Substitutions in a minibinder against a DUF433 domain-containing protein

The target is a DUF433 domain-containing protein from Cyanophyceae.

Target sequence: MSTTLTDIGTLIVSTPGICGGRPRITGTRMSVMSIAIDYNAGMTVEEILQEFPHLNLGQIYAALTYYHVNKFSIDQEITAYYEECDRLEKEQLNSLLASALKTKINPLLYKNKGVKDSSKN

Starting binder sequence: TPPYEDLSPEIVKEIAREIAANPEKGIPPFRVGFKFFRAAYEIDDPRENEEYVLIFVEEYIKYLKNN

Computed backbone of the complex, before any changes:
């Protein structure tokens, strides 16, 4: 609890086991990466505040300042986040196609026109 | 208390339908789901929210087909 002045550096923390050890707003699970993603998508600081009413402007600006000072590292986190999202999506689609083939259910239930499993049948 | 403590497949489906009623144009359904759980539940590890995102995506696509 600050009585007069806050050291801005205390607003961002990294803790092993929380948010994968990624930088986050102190006292929250809101990572700098998450704020940066929303900001880079075109959200204003005021829009971010509306989406996360438990945050304040100082916390949001601290996260954005941290992002811009550590841009290379945070941009790598953002890239890794989207790569993992894409990998999981592809993994789920491959699993569904494999299951459909084993049950002889038409894999075109995902409306992939012109593709039928007739070459093996 | 974070809202994710009350998540059930039926609640996730309700959320998916609400979002699908006004969908963001051009965004793939899996990305919509990952974005929602990252923003609403502060879950920025895709592996942590994968099961919920799958439930979300299935209902989201179903709603778009029927509406």
């Amino acid at each position: 609890m600050s009585t007069t002045l806050t050291d801005i550096g205390t607003l961002i923390v990294s803790t092993p086991g929380i948010c994968g050890g990624r930088p986050r707003i102190t006292g929250t699970r809101m990572s700098v990466m998450s704020i940066a993603i929303d900001y880079n998508a075109g959200m204003t600081v005021e829009e971010i505040l509306q989406e996360f009413p438990h945050l304040n402007l100082g916390q949001i600006y601290a996260a954005l300042t941290y992002y811009h000072v550590n841009k290379f590292s945070i941009d790598q986190e953002i890239t890794a986040y989207y790569e993992e999202c894409d990998r999981l999506e592809k993994e789920q689609l491959n699993s569904l196609l494999a299951s459909a083939l084993k049950t002889k259910i038409n894999p075109l239930l995902y409306k992939n026109k012109g593709v039928k499993d007739s070459s093996k049948n | 208390t974070p809202p994710y403590e009350d998540l059930s497949p039926e609640i996730v489906k309700e959320i998916a339908r609400e979002i699908a009623a006004n969908p963001e144009k051009g965004i793939p359904p899996f990305r919509v789901g990952f974005k929602f759980f990252r923003a609403a539940y502060e879950i920025d590890d895709p592996r942590e929210n994968e099961e919920y995102v799958l439930i979300f995506v299935e209902e989201y696509i179903k709603y778009l087909k029927n509406n």

Every structure and binding outcome here comes from computational prediction, and none has been measured.

Q: Is predicted binding preserved when the starting binder's Leu54 is changed to Thr?

A: No, it is greatly reduced. Leu54, in helix 3, rests against the target's Gln92, and with Thr the binder cannot be placed reliably. The shorter, branched Thr may fail to reach Gln92, and it also suits a helix less well. The starting sequence remains the working design.

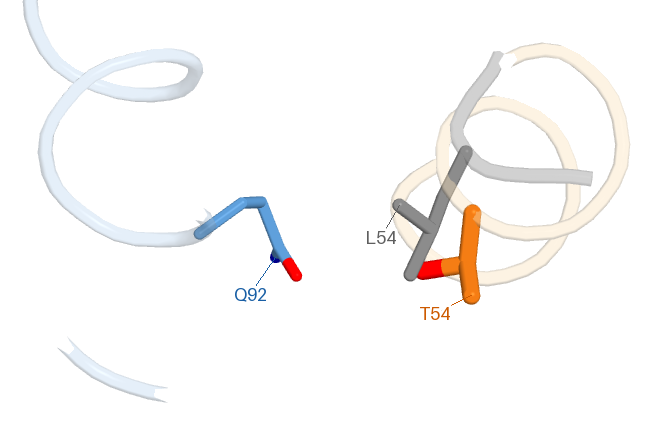
Leu54 to Thr, overlaid on the earlier pose near target Gln92, with the old side chain gray, the new one orange and the target blue. Only one of the repeated predictions is pictured each time, with dashes for its possible hydrogen bonds; the text goes by what most predictions agree on, which may be fewer bonds.

Q: True or false: changing the binder's Phe34 to Val and Pro46 to Leu has little effect on predicted binding.

A: False; predicted binding deteriorates sharply. Phe34 in helix 2 lies against target Cys85 and Leu88, while Pro46 in helix 3 meets target Tyr81, Glu84 and Cys85. The variant has no dependable binding arrangement. The fit around Cys85 is probably disturbed, though either substitution could be responsible. Neither is kept.

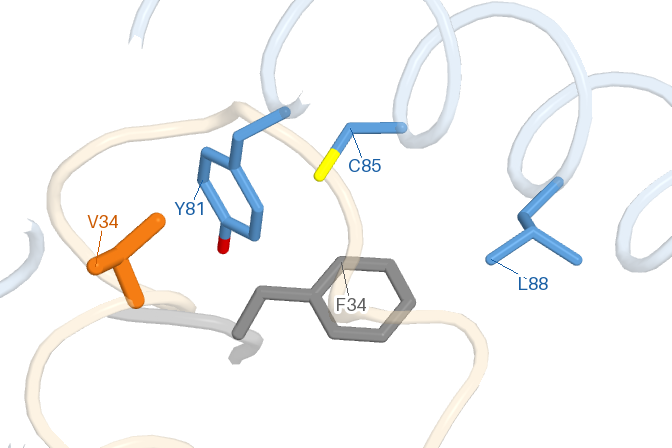
Phe34 to Val, with target Tyr81, Cys85 and Leu88.

Q: Does the binder with Asp44 to Arg retain less predicted affinity than the working design?

A: Yes, it is predicted to retain far less. From its loop, Asp44 forms a salt bridge with target Arg22, hydrogen bonds to target Ser31 and touches target Met33. With Arg, no convincing complex emerges, plausibly because a long, positive side chain now faces another arginine. Asp44 stays.

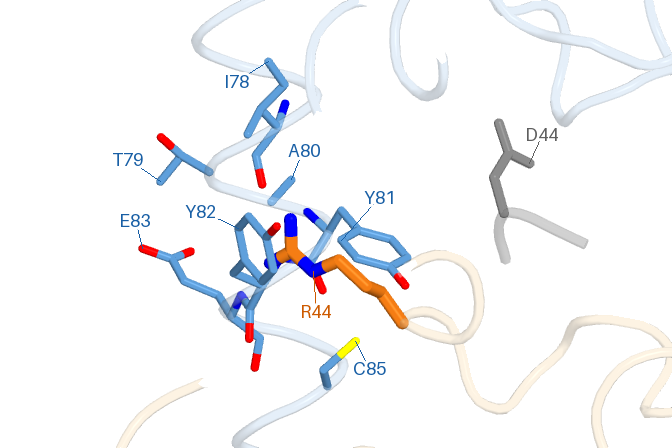
Asp44 to Arg, overlaid on the earlier pose, with target residues including Tyr81, Tyr82 and Cys85.

Q: Weaker or stronger: the binder with Ala39 to Glu?

A: Much stronger, by prediction. Both side chains reach from helix 2 to target Phe52, but Glu also comes close to the target's acidic Asp38 and Glu51, which would normally be unfavorable. The binder shifts, its Arg38 gaining a hydrogen bond to target Ser34 and its Glu58 meeting target Leu96. This new seating may outweigh the repulsion. Glu39 enters the working design.

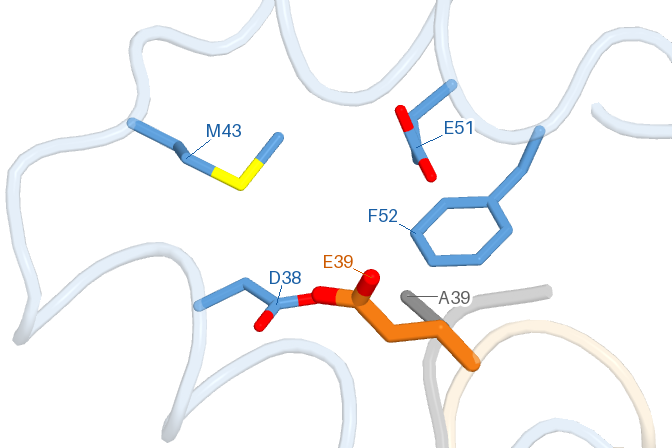
Ala39 to Glu, with target Asp38, Met43, Glu51 and Phe52.

Q: Assume the binder's Pro3 is changed to Tyr. Is binding predicted to drop?

A: No, it is predicted to stay about level. Neither residue at this loop position keeps in contact with the target. Hydrogen bonds appear from binder Arg38 to target Tyr81 and from binder Glu50 to target Gln92, without evident benefit. The working design keeps Pro3.

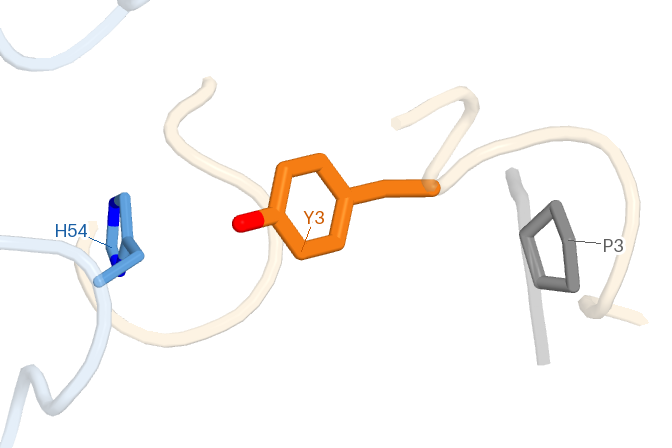
Pro3 to Tyr, with target His54.

Q: Is predicted binding preserved when the binder's Glu50 is changed to Val?

A: Preserved and improved, the prediction says. Glu50, in helix 3, leans on target Leu88 but sits near the like charge of target Glu91. Val keeps the Leu88 contact, and its likely advantage is a nonpolar surface free of that repulsion. The gain comes even though binder Phe30 loses target Gln92 and binder Glu58 loses target Leu96. Val50 is carried forward.

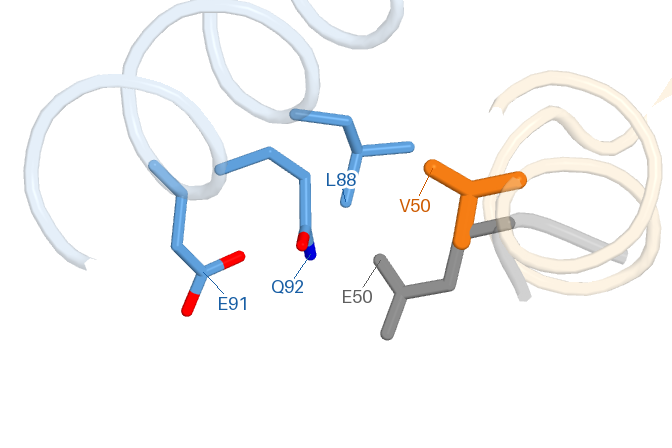
Glu50 to Val, with target Leu88, Glu91 and Gln92.

Q: True or false: changing Phe30 to Gln in the working design alters predicted binding very little.

A: False; modelled binding becomes far worse. Phe30, in helix 2, lies along target Glu89, and the Gln variant finds no reliable position on the target. A broad ring probably covers the carbon portion of that glutamate better than a flexible, polar amide can. Phe30 is retained.

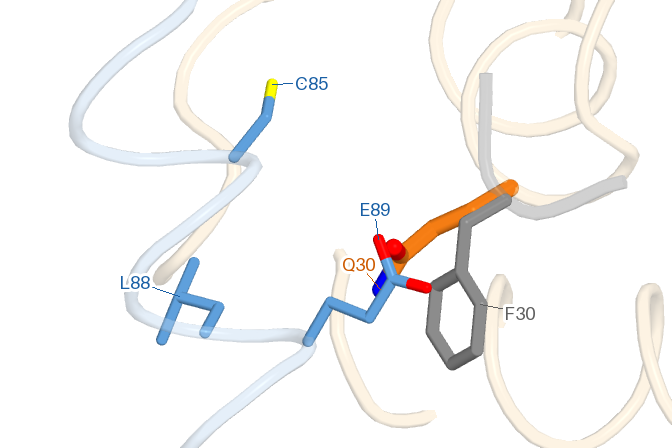
Phe30 to Gln, overlaid on the earlier pose, with target Cys85, Leu88 and Glu89.

Q: Does the binder with Arg31 to Lys and Phe34 to Tyr retain less predicted affinity than the working design?

A: Yes, its computed affinity is much lower. Arg31, in helix 2, rests on target Tyr82 and forms a salt bridge with target Asp86, whereas Lys only grazes Tyr82. Tyr34 keeps target Cys85 but loses Leu88, and binder Arg38 gives up a hydrogen bond to target Ser34. Even conservative substitutions seem to upset this fit, although the round cannot separate their effects. Both are dropped.

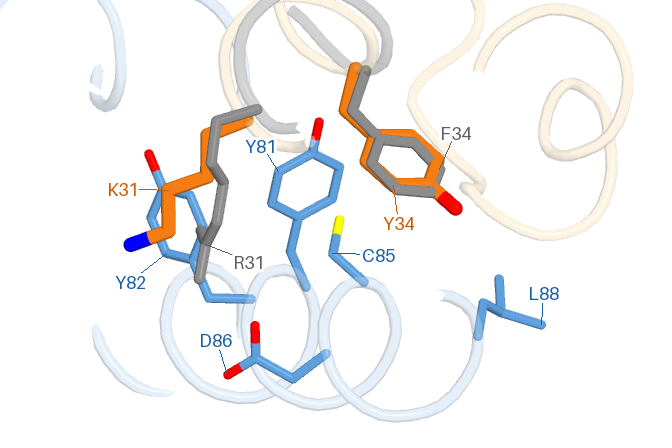
Arg31 to Lys and Phe34 to Tyr, with target Tyr81, Tyr82, Cys85, Asp86 and Leu88.

Q: Weaker or stronger: the binder with Lys35 to Arg and Pro46 to Asp?

A: Far weaker, as modelled. Lys35, in helix 2, only brushes target Asp38 and Tyr81. Arg forms a salt bridge with that Asp38, lies against target Ile37 and Tyr81, and makes a backbone hydrogen bond with the latter. Meanwhile, Asp46 trades proline's fit against target Tyr81, Glu84 and Cys85 for contact with Leu88 and a negative charge beside Glu84. The binder shifts, bringing its Phe30 and Arg31 onto target Cys85 and its Phe34 onto target Tyr81, while its Arg38 loses hold of target Ser34. That loss and the repulsion may outweigh the added contacts, but neither substitution can be blamed alone. Neither is adopted.

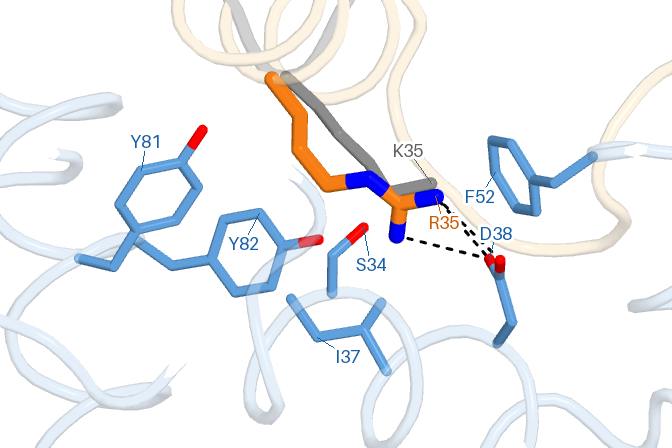
Lys35 to Arg, with the old binder overlaid on the new pose and target residues including Ser34, Ile37, Asp38 and Tyr81.

Q: Assume Ile43 to Glu is introduced into the binder. Is binding predicted to drop?

A: No, it is expected to hold roughly steady. Ile43, in a loop, scarcely reaches target Arg29. Glu forms a salt bridge with it, and binder Arg47 gains contact with target Leu88. The bridge may only repay the cost of drawing water away from the charges. The working design is unchanged.

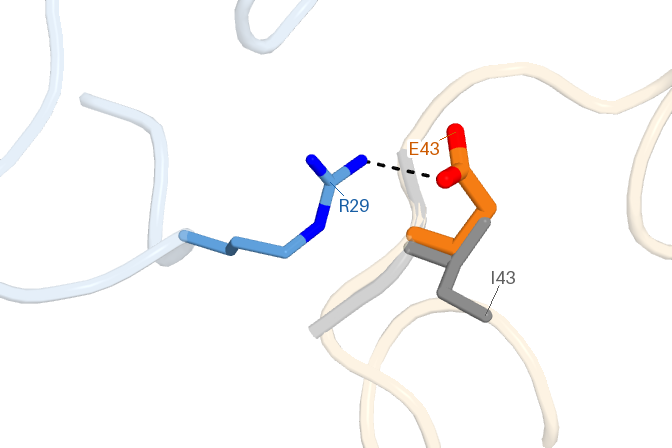
Ile43 to Glu, with target Arg29.

Q: Is predicted binding preserved in the binder carrying Glu42 to Lys?

A: No, it is predicted to fall steeply. The loop residue Glu42 lies against target Arg29 and Met30, with a backbone hydrogen bond to Arg29 and a hydrogen bond to target His54. Lys keeps the packing but loses these bonds. Its amine cannot accept a hydrogen bond, and its positive charge is probably unwelcome beside Arg29. Glu42 stays.

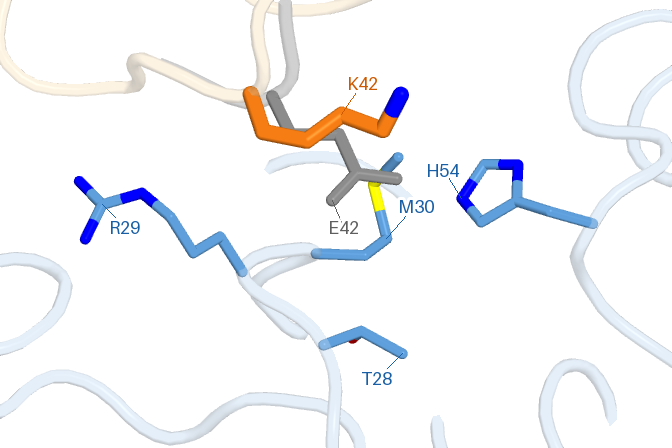
Glu42 to Lys, with target Thr28, Arg29, Met30 and His54.

Q: True or false: changing the working design's Glu39 to Tyr makes little difference to predicted binding.

A: False; the predicted loss is large. Glu39 touches target Asp38 and Phe52, whereas Tyr touches target Glu51 and Phe52. The crowding of negative charges is relieved, yet binder Arg38 loses the hydrogen bond to target Ser34 that arrives with Glu39. Both Ala and Tyr lack that bond, suggesting that Glu helps indirectly by positioning its neighbor. Glu39 remains.

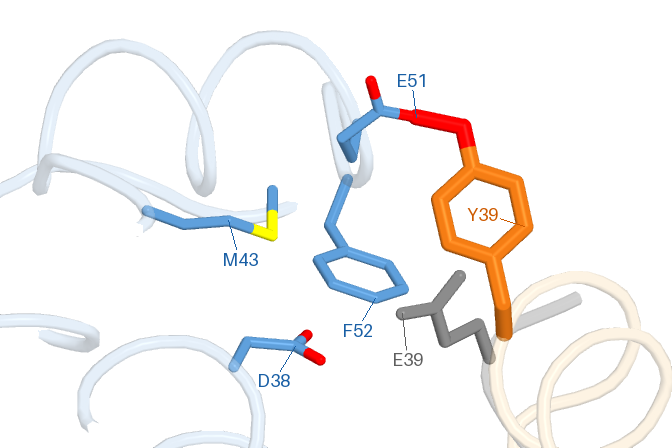
Glu39 to Tyr, with target Asp38, Met43, Glu51 and Phe52.

Q: Does the binder with Phe30 to Tyr and Glu42 to Leu retain less predicted affinity than the working design?

A: Yes, far less is expected. Phe30 normally meets target Glu89, and Glu42 engages target Arg29, Met30 and His54, but this variant yields no trustworthy complex. Leu cannot replace the side-chain hydrogen bond to His54, and the added hydroxyl of Tyr may fit poorly. Their separate costs are unknown, and both are set aside.

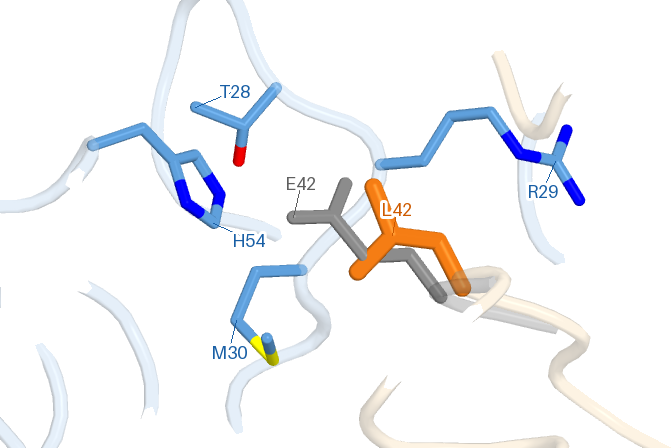
Glu42 to Leu, overlaid on the earlier pose, with target Thr28, Arg29, Met30 and His54.

Q: Weaker or stronger: the binder with Phe34 to Leu?

A: Much weaker, according to the prediction. Phe34 spans target Cys85 and Leu88, while Leu reaches only Cys85. Binder Phe30 picks up target Leu88 and Gln92, and binder Arg31 leaves target Tyr82 and gains a salt bridge with target Glu89. Because this substitution stands alone, it suggests that position 34 needs the ring's size and shape as well as its hydrophobicity. Phe34 is kept.

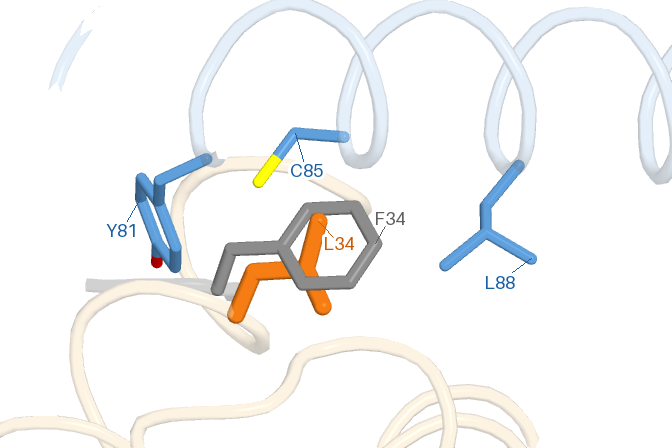
Phe34 to Leu, with target Tyr81, Cys85 and Leu88.

Q: Assume the binder receives both Phe34 to Leu and Pro46 to Trp. Is binding predicted to drop?

A: Yes, it is predicted to drop a long way. Phe34 and Pro46 together cover target Tyr81, Glu84, Cys85 and Leu88, and without them the binder's placement is uncertain. Leu34 is already damaging alone, so this round shows only that a bulky Trp46 fails to rescue it. Neither is carried forward.

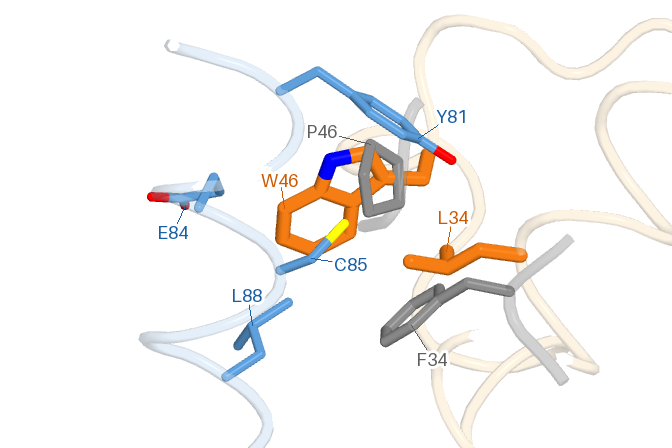
Phe34 to Leu and Pro46 to Trp, with target Tyr81, Glu84, Cys85 and Leu88.

Q: Is predicted binding preserved in the binder with Ile11 to Ser and Glu58 to Leu?

A: Yes, and it is predicted to improve. Position 11, in helix 1, has no lasting target contact before or after. Glu58, in helix 3, has none either, but Leu lightly touches target Leu96. Binder Phe30 regains target Gln92, and binder Pro46 and Arg47 both reach target Leu88. A nonpolar residue near Leu96 may help the helices settle together, though neither substitution is tested alone. Both join the working design.

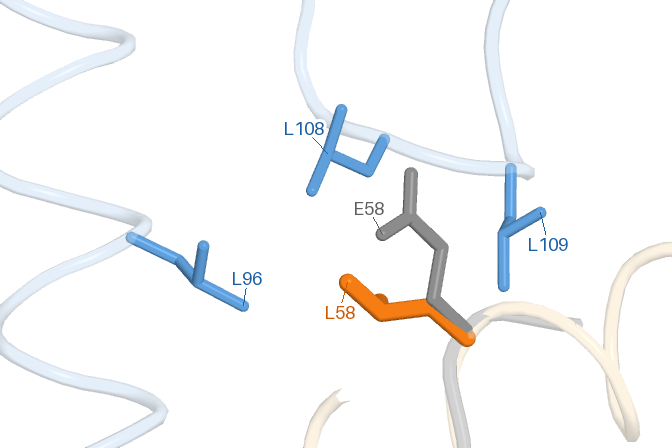
Glu58 to Leu, with the old binder overlaid on the new pose and target Leu96, Leu108 and Leu109.

Q: True or false: changing the working design's Asp44 to Met and Val57 to Tyr has little effect on predicted binding.

A: False; computed binding deteriorates greatly. Met44 lies against target Met33, Ser34 and Tyr81 but lacks aspartate's salt bridge to target Arg22 and hydrogen bond to target Ser31. In helix 3, Tyr57 reaches target Leu93, where Val makes no consistent contact. The binder shifts, and its Glu39 loses target Asp38. The missing polar bonds are a likely cause, in keeping with Asp44 to Arg, but Tyr57 may contribute. Both are discarded.

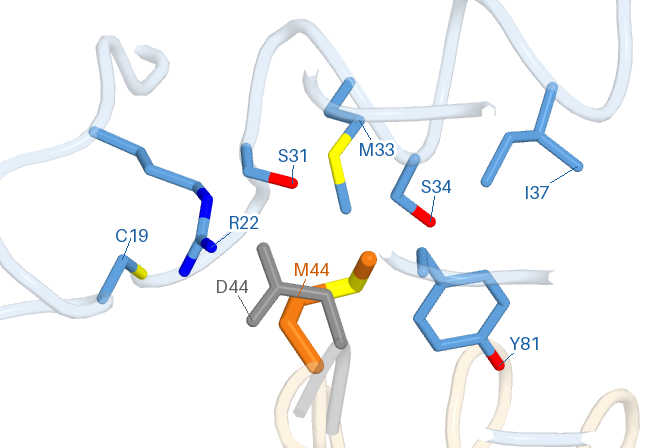
Asp44 to Met, with target residues including Arg22, Ser31, Met33, Ser34 and Tyr81.

The best design overall carries Ile11 to Ser, Ala39 to Glu, Glu50 to Val and Glu58 to Leu. It is predicted to bind far better than the starting binder, through a confidently modelled interface.

Final binder sequence: TPPYEDLSPESVKEIAREIAANPEKGIPPFRVGFKFFREAYEIDDPRENVEYVLIFVLEYIKYLKNN

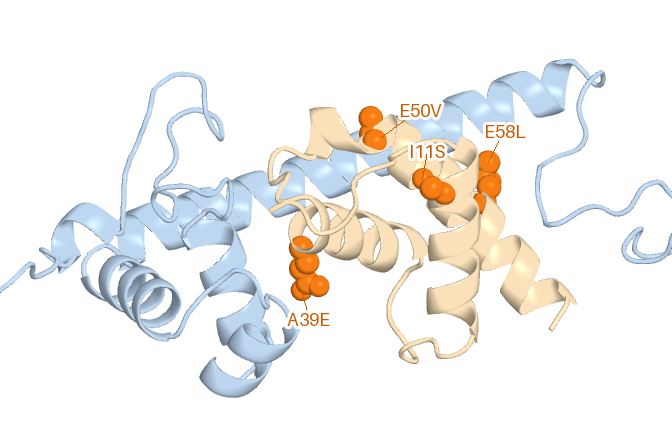
The final complex, with the target pale blue, the binder pale orange and the side chains that differ from the start as orange spheres.

The predictions favor a closely fitted, mostly nonpolar binder face along the target's helical stretch from Tyr81 to Leu96. Binder Phe34 and Pro46 cover target Cys85 and Leu88, while binder Phe30, Val50 and Leu54 gather around target Gln92. Phe is preferred at binder positions 30 and 34, Val over Glu at 50, and Leu over Thr at 54. The support for binder Pro46, for Leu58 and for Arg31, which pairs with target Asp86, is less direct because each changes only alongside another residue.

Beside that face, the predictions favor specific polar partners: binder Glu42 for target Arg29 and His54, and binder Asp44 for target Arg22 and Ser31. Binder Arg38, never itself substituted, bonds to target Ser34 and Asp38 and appears best supported by Glu at position 39, despite the acidic surroundings. The predictions argue against positive or nonpolar replacements at binder positions 42 and 44, against reshaping Phe34, and against accepting new contacts at the expense of the existing hydrogen bonds.